Researcher: The target is an acyl carrier protein from Bacteroidales. Its site is mostly helical, mixing hydrophobic and acidic side chains.

The target sequence is: MTKEEIIEKVNPLLAEEFEVEESDITPDAVIKDALELDSLSLVDLVAVIEHTFKVKIPAADLPTVKTFEDLYNYIESHQA

The starting binder, an antibody Fv, is: VH: QITLKESGPTLVKPTQTLTLTCTVSGFSRTFPTDHWIRQPPGKALEWLGVIDYEDDISYNAAFMSRLTITKDNSKNQVVLTMNNMDPVDTATYYCARGAGGRYFFAYWGQGTLVTVSS VL: DIQMTQSPSSLSASVGDRVTITCKASQDIGGYLAWYQQKPGKAPKLLIYDYTNRVTGVPDRFSGSGYGTDFTFTISSLQPEDIATYFCQQEDSSPLTFGQGTKLEIK

Co-folded model of the target and the binder:
């Protein structure tokens, strides 16, 4: 998938899953703040990405995925 | 924000069928795993079974001949049916949900005590 | 089935004490272990998943360690509100199984 296709697919899913507006999901926004993540909701986020794109985000990589731009780049670079 | 609540009878006679309903409130597109777990008075928790987000079901083999778990997504309900109840089945019954497709129990109902006696 | 054996079955400690509870799995479960707190008349509450990860909002006096077959749950400084029964649970294999619990009381 291209980065544009990833954005179009992931943003609605995250907005629905975490009960936020799609307008809150911007490339520069910090994921944790925009989605109001805690420990368990982070487990949910990782599961959404794995199920949707078949991309795992191990705990060691989580610090590198801070903004939604980082997430899109991570997905793009780790898809099979 | 996810809330689980068990409902159903609290007294059942031996040989009767128990039906318990777990109602899940709150919005989620997580990959839920919905479990039934019981706790006999003063004893360890016993896992009964799960229905996952793909509607795949697994039962504890010790109970599987008597268990049916079903799900009604339109009502956000998970239903446990347990046949041929015996006094040893007296326990508090919980529904629980795992986060992110996981099988640790992030969310629990308050539990309902089911007493099986004549 | 994987048997989870907790020790001790009960213990009594003073406020401020360090409390240690162990859980042993009958086979290697990697890090697929959770710890729960259950107060009388209440549902269990998840404290720790993946043997060390504290749920958000759980005080940092609660911790987990170990790996494989031998796991430890620690309360670094016991508080009065920590009176409860504590359970481990393995997530490695079906059927999911729990330890028999450790009842913790304050002296």
């Amino acid at each position: 998938m291209t980065k544009e296709e990833i954005i179009e697919k992931v943003n609605p899913l995250l907005a629905e899953e975490f009960e936020v507006e799609e307008s809150d999901i911007t490339p520069d926004a910090v994921i944790k703040d925009a989605l109001e993540l805690d420990s368990l909701s982070l487990v949910d986020l990782v599961a959404v990405i794995e199920h949707t794109f078949k991309v795992k985000i191990p705990a060691a990589d989580l610090p590198t995925v801070k903004t939604f731009e980082d997430l899109y780049n991570y997905i793009e670079s780790h898809q099979a | 924000q996810i809330t689980l609540k068990e409902s159903g009878p609290t007294l059942v006679k031996p040989t009767q069928t128990l039906t318990l309903t777990c109602t899940v409130s709150g919005f989620s597109r997580t990959f839920p795993t919905d479990h039934w777990i019981r706790q006999p008075p003063g004893k360890a928790l016993e896992w009964l079974g799960v229905i996952d987000y793909e509607d795949d079901i697994s039962y504890n083999a010790a109970f599987m001949s008597r268990l049916t778990i079903t799900k009604d997504n339109s009502k956000n309900q998970v239903v446990l049916t347990m046949n041929n109840m015996d006094p040893v089945d007296t326990a508090t019954y919980y529904c629980a949900r795992g986060a992110g497709g996981r099988y640790f129990f992030a969310y629990w109902g308050q539990g309902t005590l089911v007493t099986v006696s004549s | 089935d994987i048997q989870m054996t907790q020790s001790p079955s009960s213990l009594s400690a003073s406020v401020g004490d360090r409390v240690t509870i162990t859980c042993k799995a009958s086979q290697d479960i990697g890090g697929y272990l959770a710890w729960y707190q259950q107060k009388p008349g209440k549902a269990p509450k998840l404290l720790i998943y993946d043997y060390t990860n504290r749920v958000t909002g759980v005080p940092d006096r609660f911790s987990g360690s170990g790996y494989g077959t031998d796991f430890t749950f620690t309360i670094s400084s016991l508080q009065p509100e920590d009176i409860a029964t504590y359970f481990c649970q393995q997530e490695d294999s079906s059927p999911l199984t729990f330890g028999q619990g450790t009842k913790l009381e304050i002296k």

Modeller: None of these binders has been made or tested, so structures and outcomes alike are predictions. H: and L: mark the binder's heavy and light chains, each numbered sequentially; target residues have no prefix. Each round starts from the incumbent, the best design so far.

Researcher: H:Phe31, in CDR-H1, rests against Ala47, Val48 and His51. How does binding shift, if at all, with H:F31N?

Modeller: Predicted binding shifts sharply downward, and no reliable pose emerges. A small polar amide probably cannot cover this largely hydrophobic patch as the ring does.

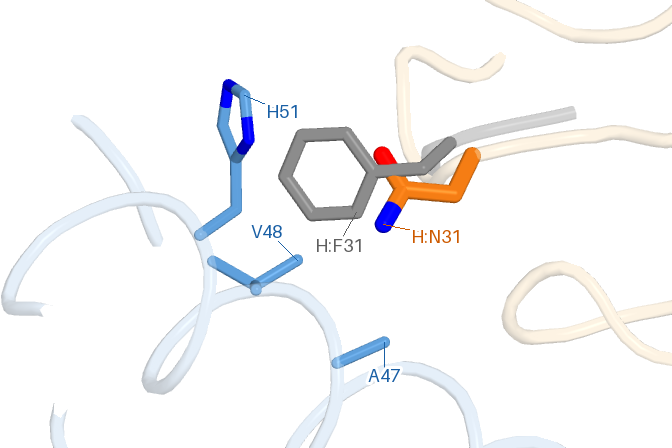
H:F31N beside Ala47, Val48 and His51, with the old side chain gray, the new one orange and target residues blue. Throughout, dashed lines are the polar contacts of just the one model drawn; the discussion ignores those that don't recur across predictions.

Researcher: H:Thr30 touches Asp44 and hydrogen-bonds through its backbone to Glu17, while H:Phe104 contacts Leu40. Following H:T30N and H:F104Y, how does the binder compare with the incumbent?

Modeller: It is predicted to bind far worse, with no settled placement. Losing threonine's branched shape or burying a new hydroxyl could be responsible; the pair leaves that open.

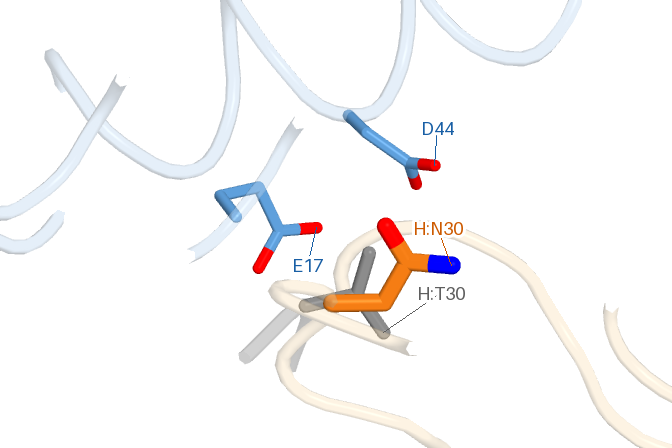
H:T30N overlaid on the earlier pose, near Glu17 and Asp44.

Researcher: The backbone of H:Gly100, in CDR-H3, hydrogen-bonds to Asp44. Is H:G100I a help, a hindrance or neither?

Modeller: A large predicted hindrance, leaving the pose uncertain. Having no side chain probably lets glycine bring the loop close to the helix.

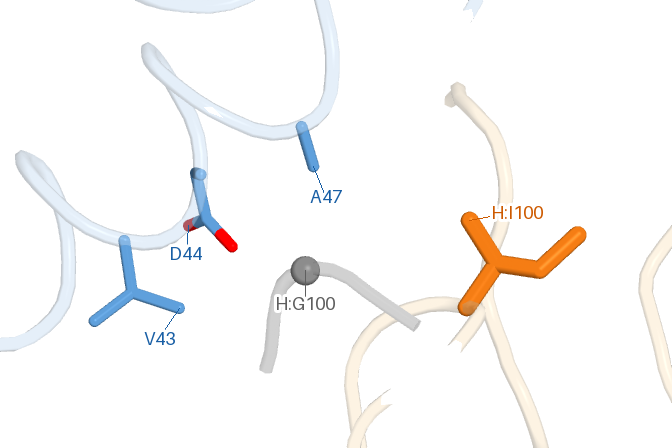
H:G100I overlaid on the earlier pose, near Val43, Asp44 and Ala47.

Researcher: L:Asp92 and L:Ser94, in CDR-L3, make no consistent target contact. Do L:D92Y and L:S94L together favour or disfavour binding?

Modeller: They favour predicted binding and are kept. Neither new residue engages the target, but H:Arg29 gains a salt bridge to Glu19, H:Tyr53 meets His51, and H:Phe104 reaches Val43. The effect seems indirect, and neither replacement can be credited alone.

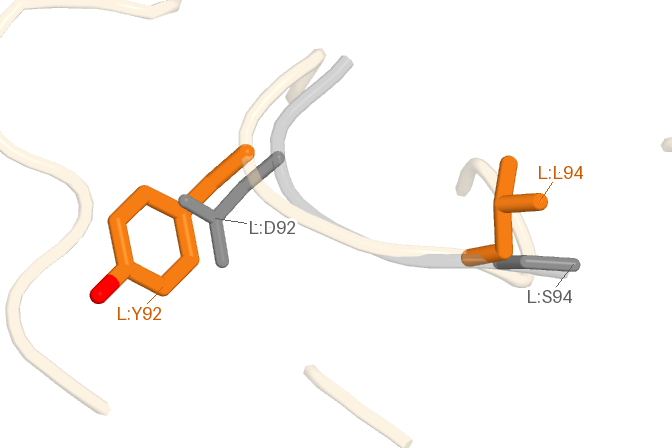
L:D92Y and L:S94L, with no target residue close enough to draw.

Researcher: H:Tyr107 grazes Leu40. Which way, if any, does H:Y107N move binding?

Modeller: Downward, in the prediction. Asparagine makes no lasting contact, H:Phe104 loses Leu40, and the salt bridge to Glu19 disappears. The tyrosine may brace CDR-H3 despite touching little itself.

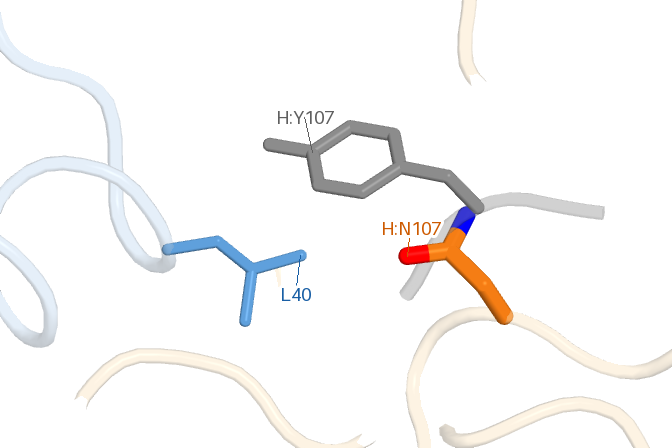
H:Y107N beside Leu40.

Researcher: H:Phe27 lies against Glu19; L:Thr56 touches Asp38 and hydrogen-bonds with Ser39 through backbone and side chain. After H:F27H and L:T56R, how does the binder compare?

Modeller: It is expected to bind worse, and its placement is unclear. Arginine might seem suited to Asp38, but probably cannot reproduce threonine's short-range bonds. The histidine may also contribute.

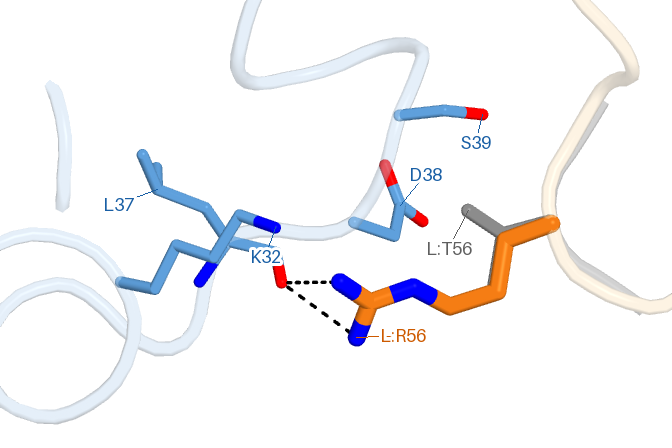
L:T56R near Lys32, Leu37, Asp38 and Ser39.

Researcher: H:Phe27 still meets Glu19, and framework residue L:Tyr49 leans on Ser39 and Val43. What is your verdict on H:F27L with L:Y49L?

Modeller: A predicted help, so both carry forward. Yet H:Leu27 only brushes Glu19, and L:Leu49 has no steady contact. The Glu19 salt bridge also goes, as do the contacts of H:Tyr53 with His51 and L:Val55 with Leu40. These losses do not explain the gain.

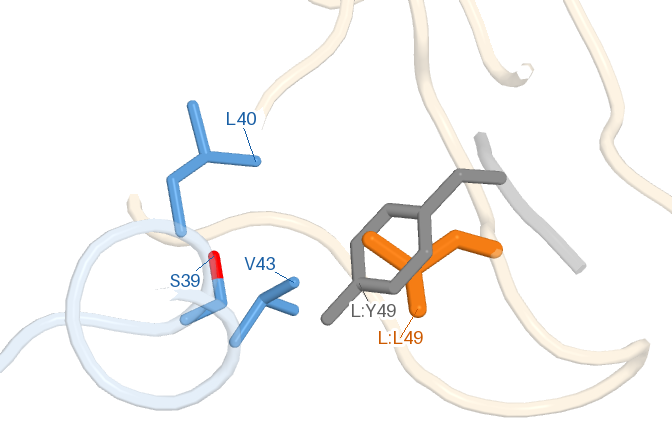
L:Y49L near Ser39, Leu40 and Val43.

Researcher: Neither L:Tyr32 nor L:Leu49 consistently touches the target. Does L:Y32E with L:L49Y favour or disfavour binding?

Modeller: The pair disfavours predicted binding, although L:Tyr49 contacts Ser39 and Val43 and hydrogen-bonds to the Ser39 backbone. Added negative charge may suit an acidic target poorly, but either replacement could be responsible.

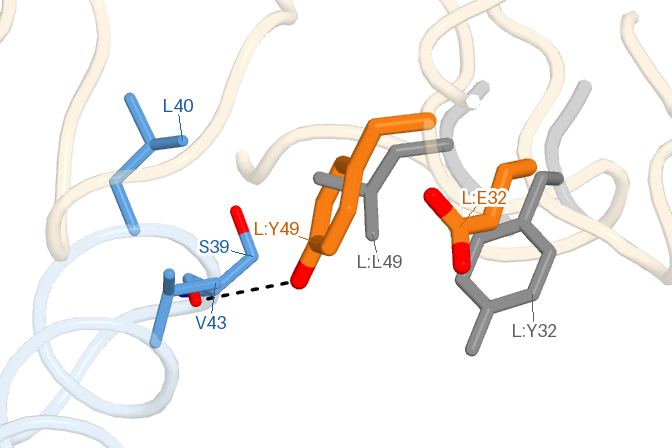
L:L49Y and L:Y32E, shown with Ser39, Leu40 and Val43.

Researcher: H:Gly100 bonds to Asp44, and L:Thr56 engages Asp38 and Ser39. How does binding shift with H:G100W and L:T56N?

Modeller: Modelled binding drops steeply, with no dependable pose. Tryptophan plausibly crowds the helix, while asparagine may disturb the bonds to Ser39.

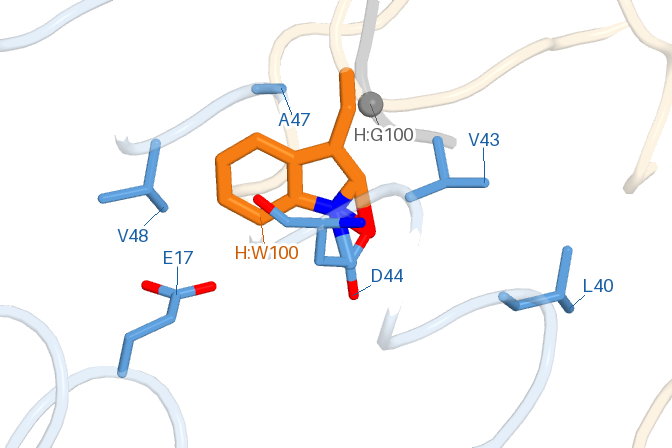
H:G100W among Glu17, Leu40, Val43, Asp44, Ala47 and Val48.

Researcher: H:G100A changes that same glycine by Asp44, and L:L49R changes a leucine without steady contact. How does this pair compare with the incumbent?

Modeller: It is predicted to bind far worse and cannot be placed reliably. Even a methyl group may be too much here, though the arginine prevents a firm conclusion.

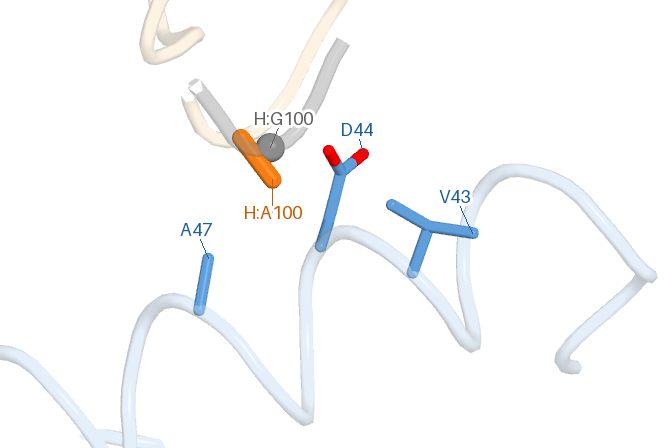
H:G100A overlaid on the earlier pose, near Val43, Asp44 and Ala47.

Researcher: L:Leu49 still lacks a regular partner on the target. Does L:L49Y alone help, hinder or do neither?

Modeller: It hinders predicted binding. Tyrosine meets Ser39 and Val43, the H:Thr30 backbone bonds to Glu17, and L:Val55 regains Leu40. Leucine is thus preferred in this incumbent, for reasons the contacts do not reveal.

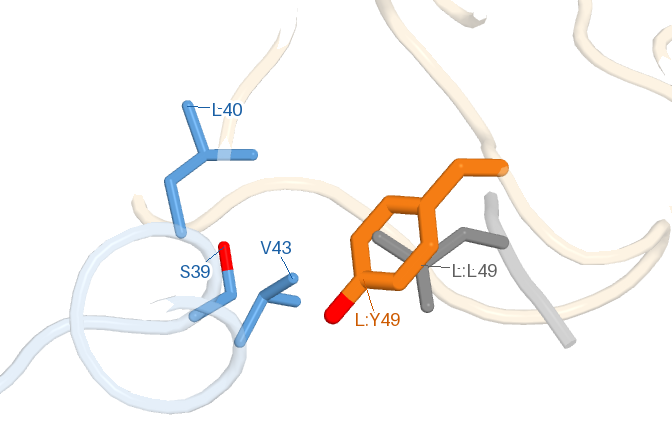
L:L49Y beside Ser39, Leu40 and Val43.

Researcher: Does H:G100W alone, at the glycine bonded to Asp44, favour or disfavour binding?

Modeller: It strongly disfavours computed binding, and no convincing pose remains. Tryptophan is damaging without any change to L:Thr56, probably through its bulk.

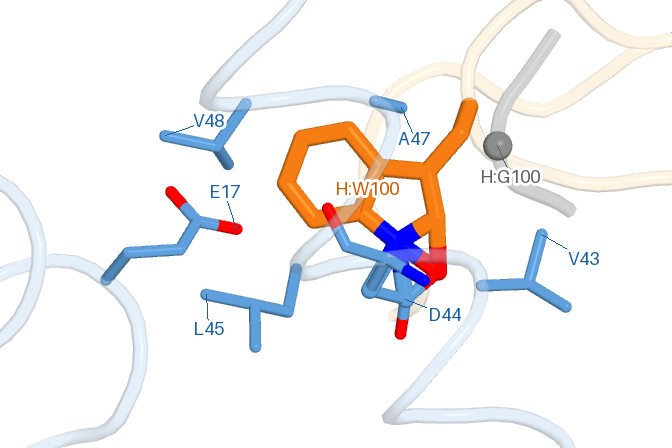
H:G100W among Glu17, Val43, Asp44, Leu45, Ala47 and Val48.

Researcher: And how does binding shift with H:G100L at that Asp44 contact?

Modeller: Far downward in the prediction, again without a trustworthy pose. Leucine branches farther from the backbone than isoleucine yet also fails, suggesting a need for glycine's tiny size or backbone freedom.

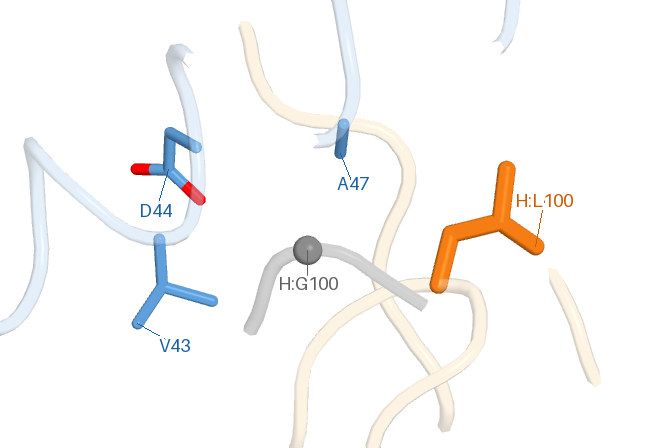
H:G100L overlaid on the earlier pose, near Val43, Asp44 and Ala47.

Researcher: H:Pro32, in CDR-H1, has no persistent target contact. Following H:P32N, how does the binder compare?

Modeller: It is predicted to bind far better and becomes the incumbent. Asparagine makes no steady contact either, but H:Arg29 gains Phe18, H:Thr30 exchanges its Asp44 contact for a backbone bond to Glu17, and L:Val55 returns to Leu40. Removing proline's constraint may let the loop settle more favourably.

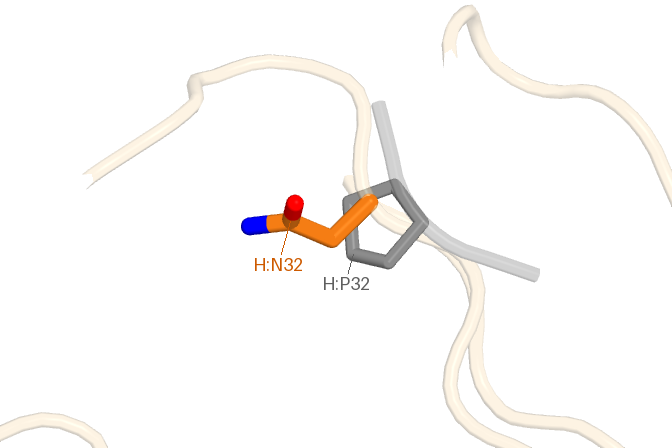
H:P32N, with no target residue close enough to draw.

Researcher: L:Leu49 now brushes Val43. What is your verdict on L:L49Y in this setting?

Modeller: Neither help nor hindrance, really, as modelled, so leucine stays. Tyrosine sits more fully against Val43 without benefit. The earlier preference for leucine apparently depends on the rest of the binder.

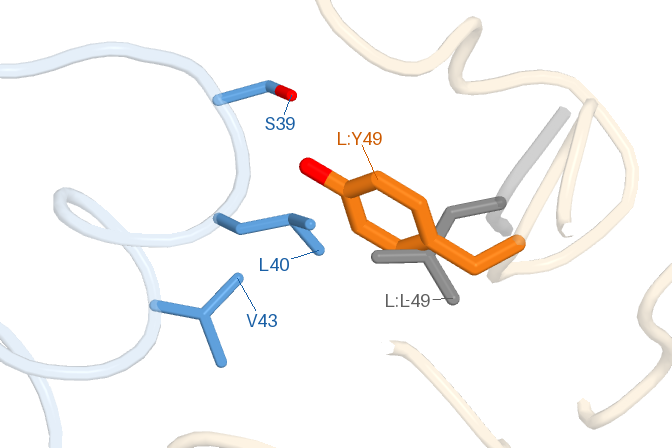
L:L49Y near Ser39, Leu40 and Val43.

Researcher: H:Leu27 contacts Glu19, while H:Ala99 skims Leu40, Val43 and Asp44. Does H:L27F with H:A99V favour or disfavour binding?

Modeller: It is predicted to do neither, and the incumbent stands. Phenylalanine keeps Glu19 and valine nestles against Leu40 and Val43, but H:Tyr107 loses Leu40. One contact may simply substitute for another.

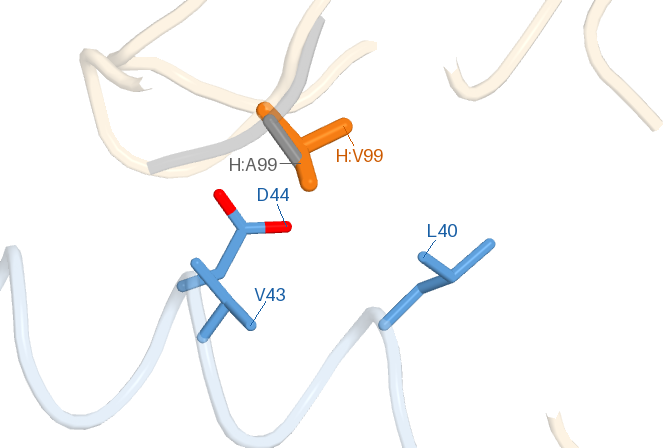
H:A99V beside Leu40, Val43 and Asp44.

Researcher: H:Phe104 covers Leu40 and Val43, and L:Leu49 lightly touches Val43. How does binding shift with H:F104L and L:L49Y?

Modeller: Predicted binding falls sharply. H:Leu104 has no stable contact and H:Tyr107 loses Leu40, although H:Arg102 reaches Val43 and L:Tyr49 meets Val43 and Ser39, bonding to the latter's backbone. Since L:L49Y alone is neutral in this incumbent, losing the phenylalanine ring is the likely cause.

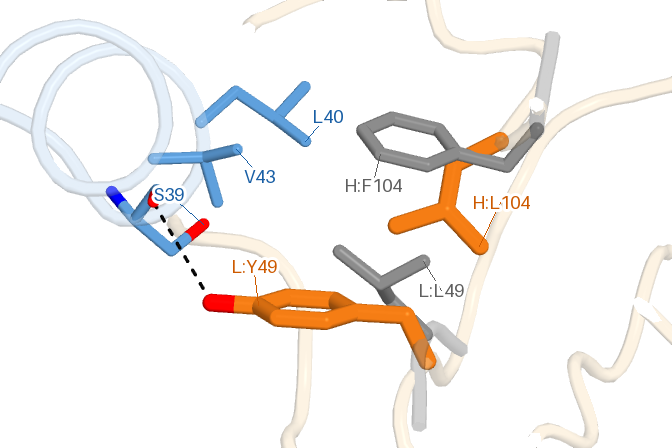
L:L49Y and H:F104L with Ser39, Leu40 and Val43.

Researcher: Which design is best overall?

Modeller: The one carrying H:F27L, H:P32N, L:Y49L, L:D92Y and L:S94L. It is predicted to bind far better than the start, with a confidently modelled interface.

Its sequence is: VH: QITLKESGPTLVKPTQTLTLTCTVSGLSRTFNTDHWIRQPPGKALEWLGVIDYEDDISYNAAFMSRLTITKDNSKNQVVLTMNNMDPVDTATYYCARGAGGRYFFAYWGQGTLVTVSS VL: DIQMTQSPSSLSASVGDRVTITCKASQDIGGYLAWYQQKPGKAPKLLILDYTNRVTGVPDRFSGSGYGTDFTFTISSLQPEDIATYFCQQEYSLPLTFGQGTKLEIK

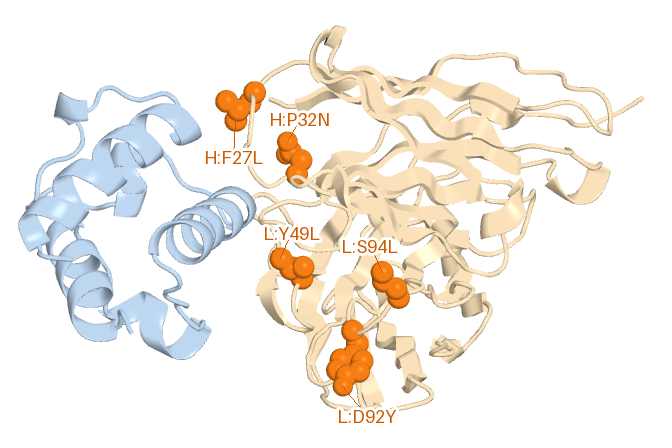
The final complex, with the target pale blue, the binder pale orange and side chains that differ from the start as orange spheres.

Researcher: What does this target want from a binder?

Modeller: The predictions favour aromatic cover for its hydrophobic patches: H:Phe31 over Ala47, Val48 and His51, and H:Phe104 over Leu40 and Val43. H:Tyr53 adds to the His51 contact, while H:Ala106, H:Tyr107 and L:Val55 surround Leu40. They also favour keeping H:Gly100, whose backbone bonds to Asp44.

Polar partners complete the modelled interface. H:Arg29 forms a salt bridge with Asp44, H:Thr30 hydrogen-bonds to Glu17, and L:Thr56 to Ser39, though no round isolates their contributions. Away from direct contact, the predictions prefer H:Asn32 to proline, and favour L:Tyr92 with L:Leu94 as a pair.

They argue against bulky replacements for H:Gly100 and against giving up the rings of H:Phe31, H:Tyr107 and probably H:Phe104. Extra contact alone is a poor guide: restoring L:Tyr49 touches more of the target without improving predicted binding.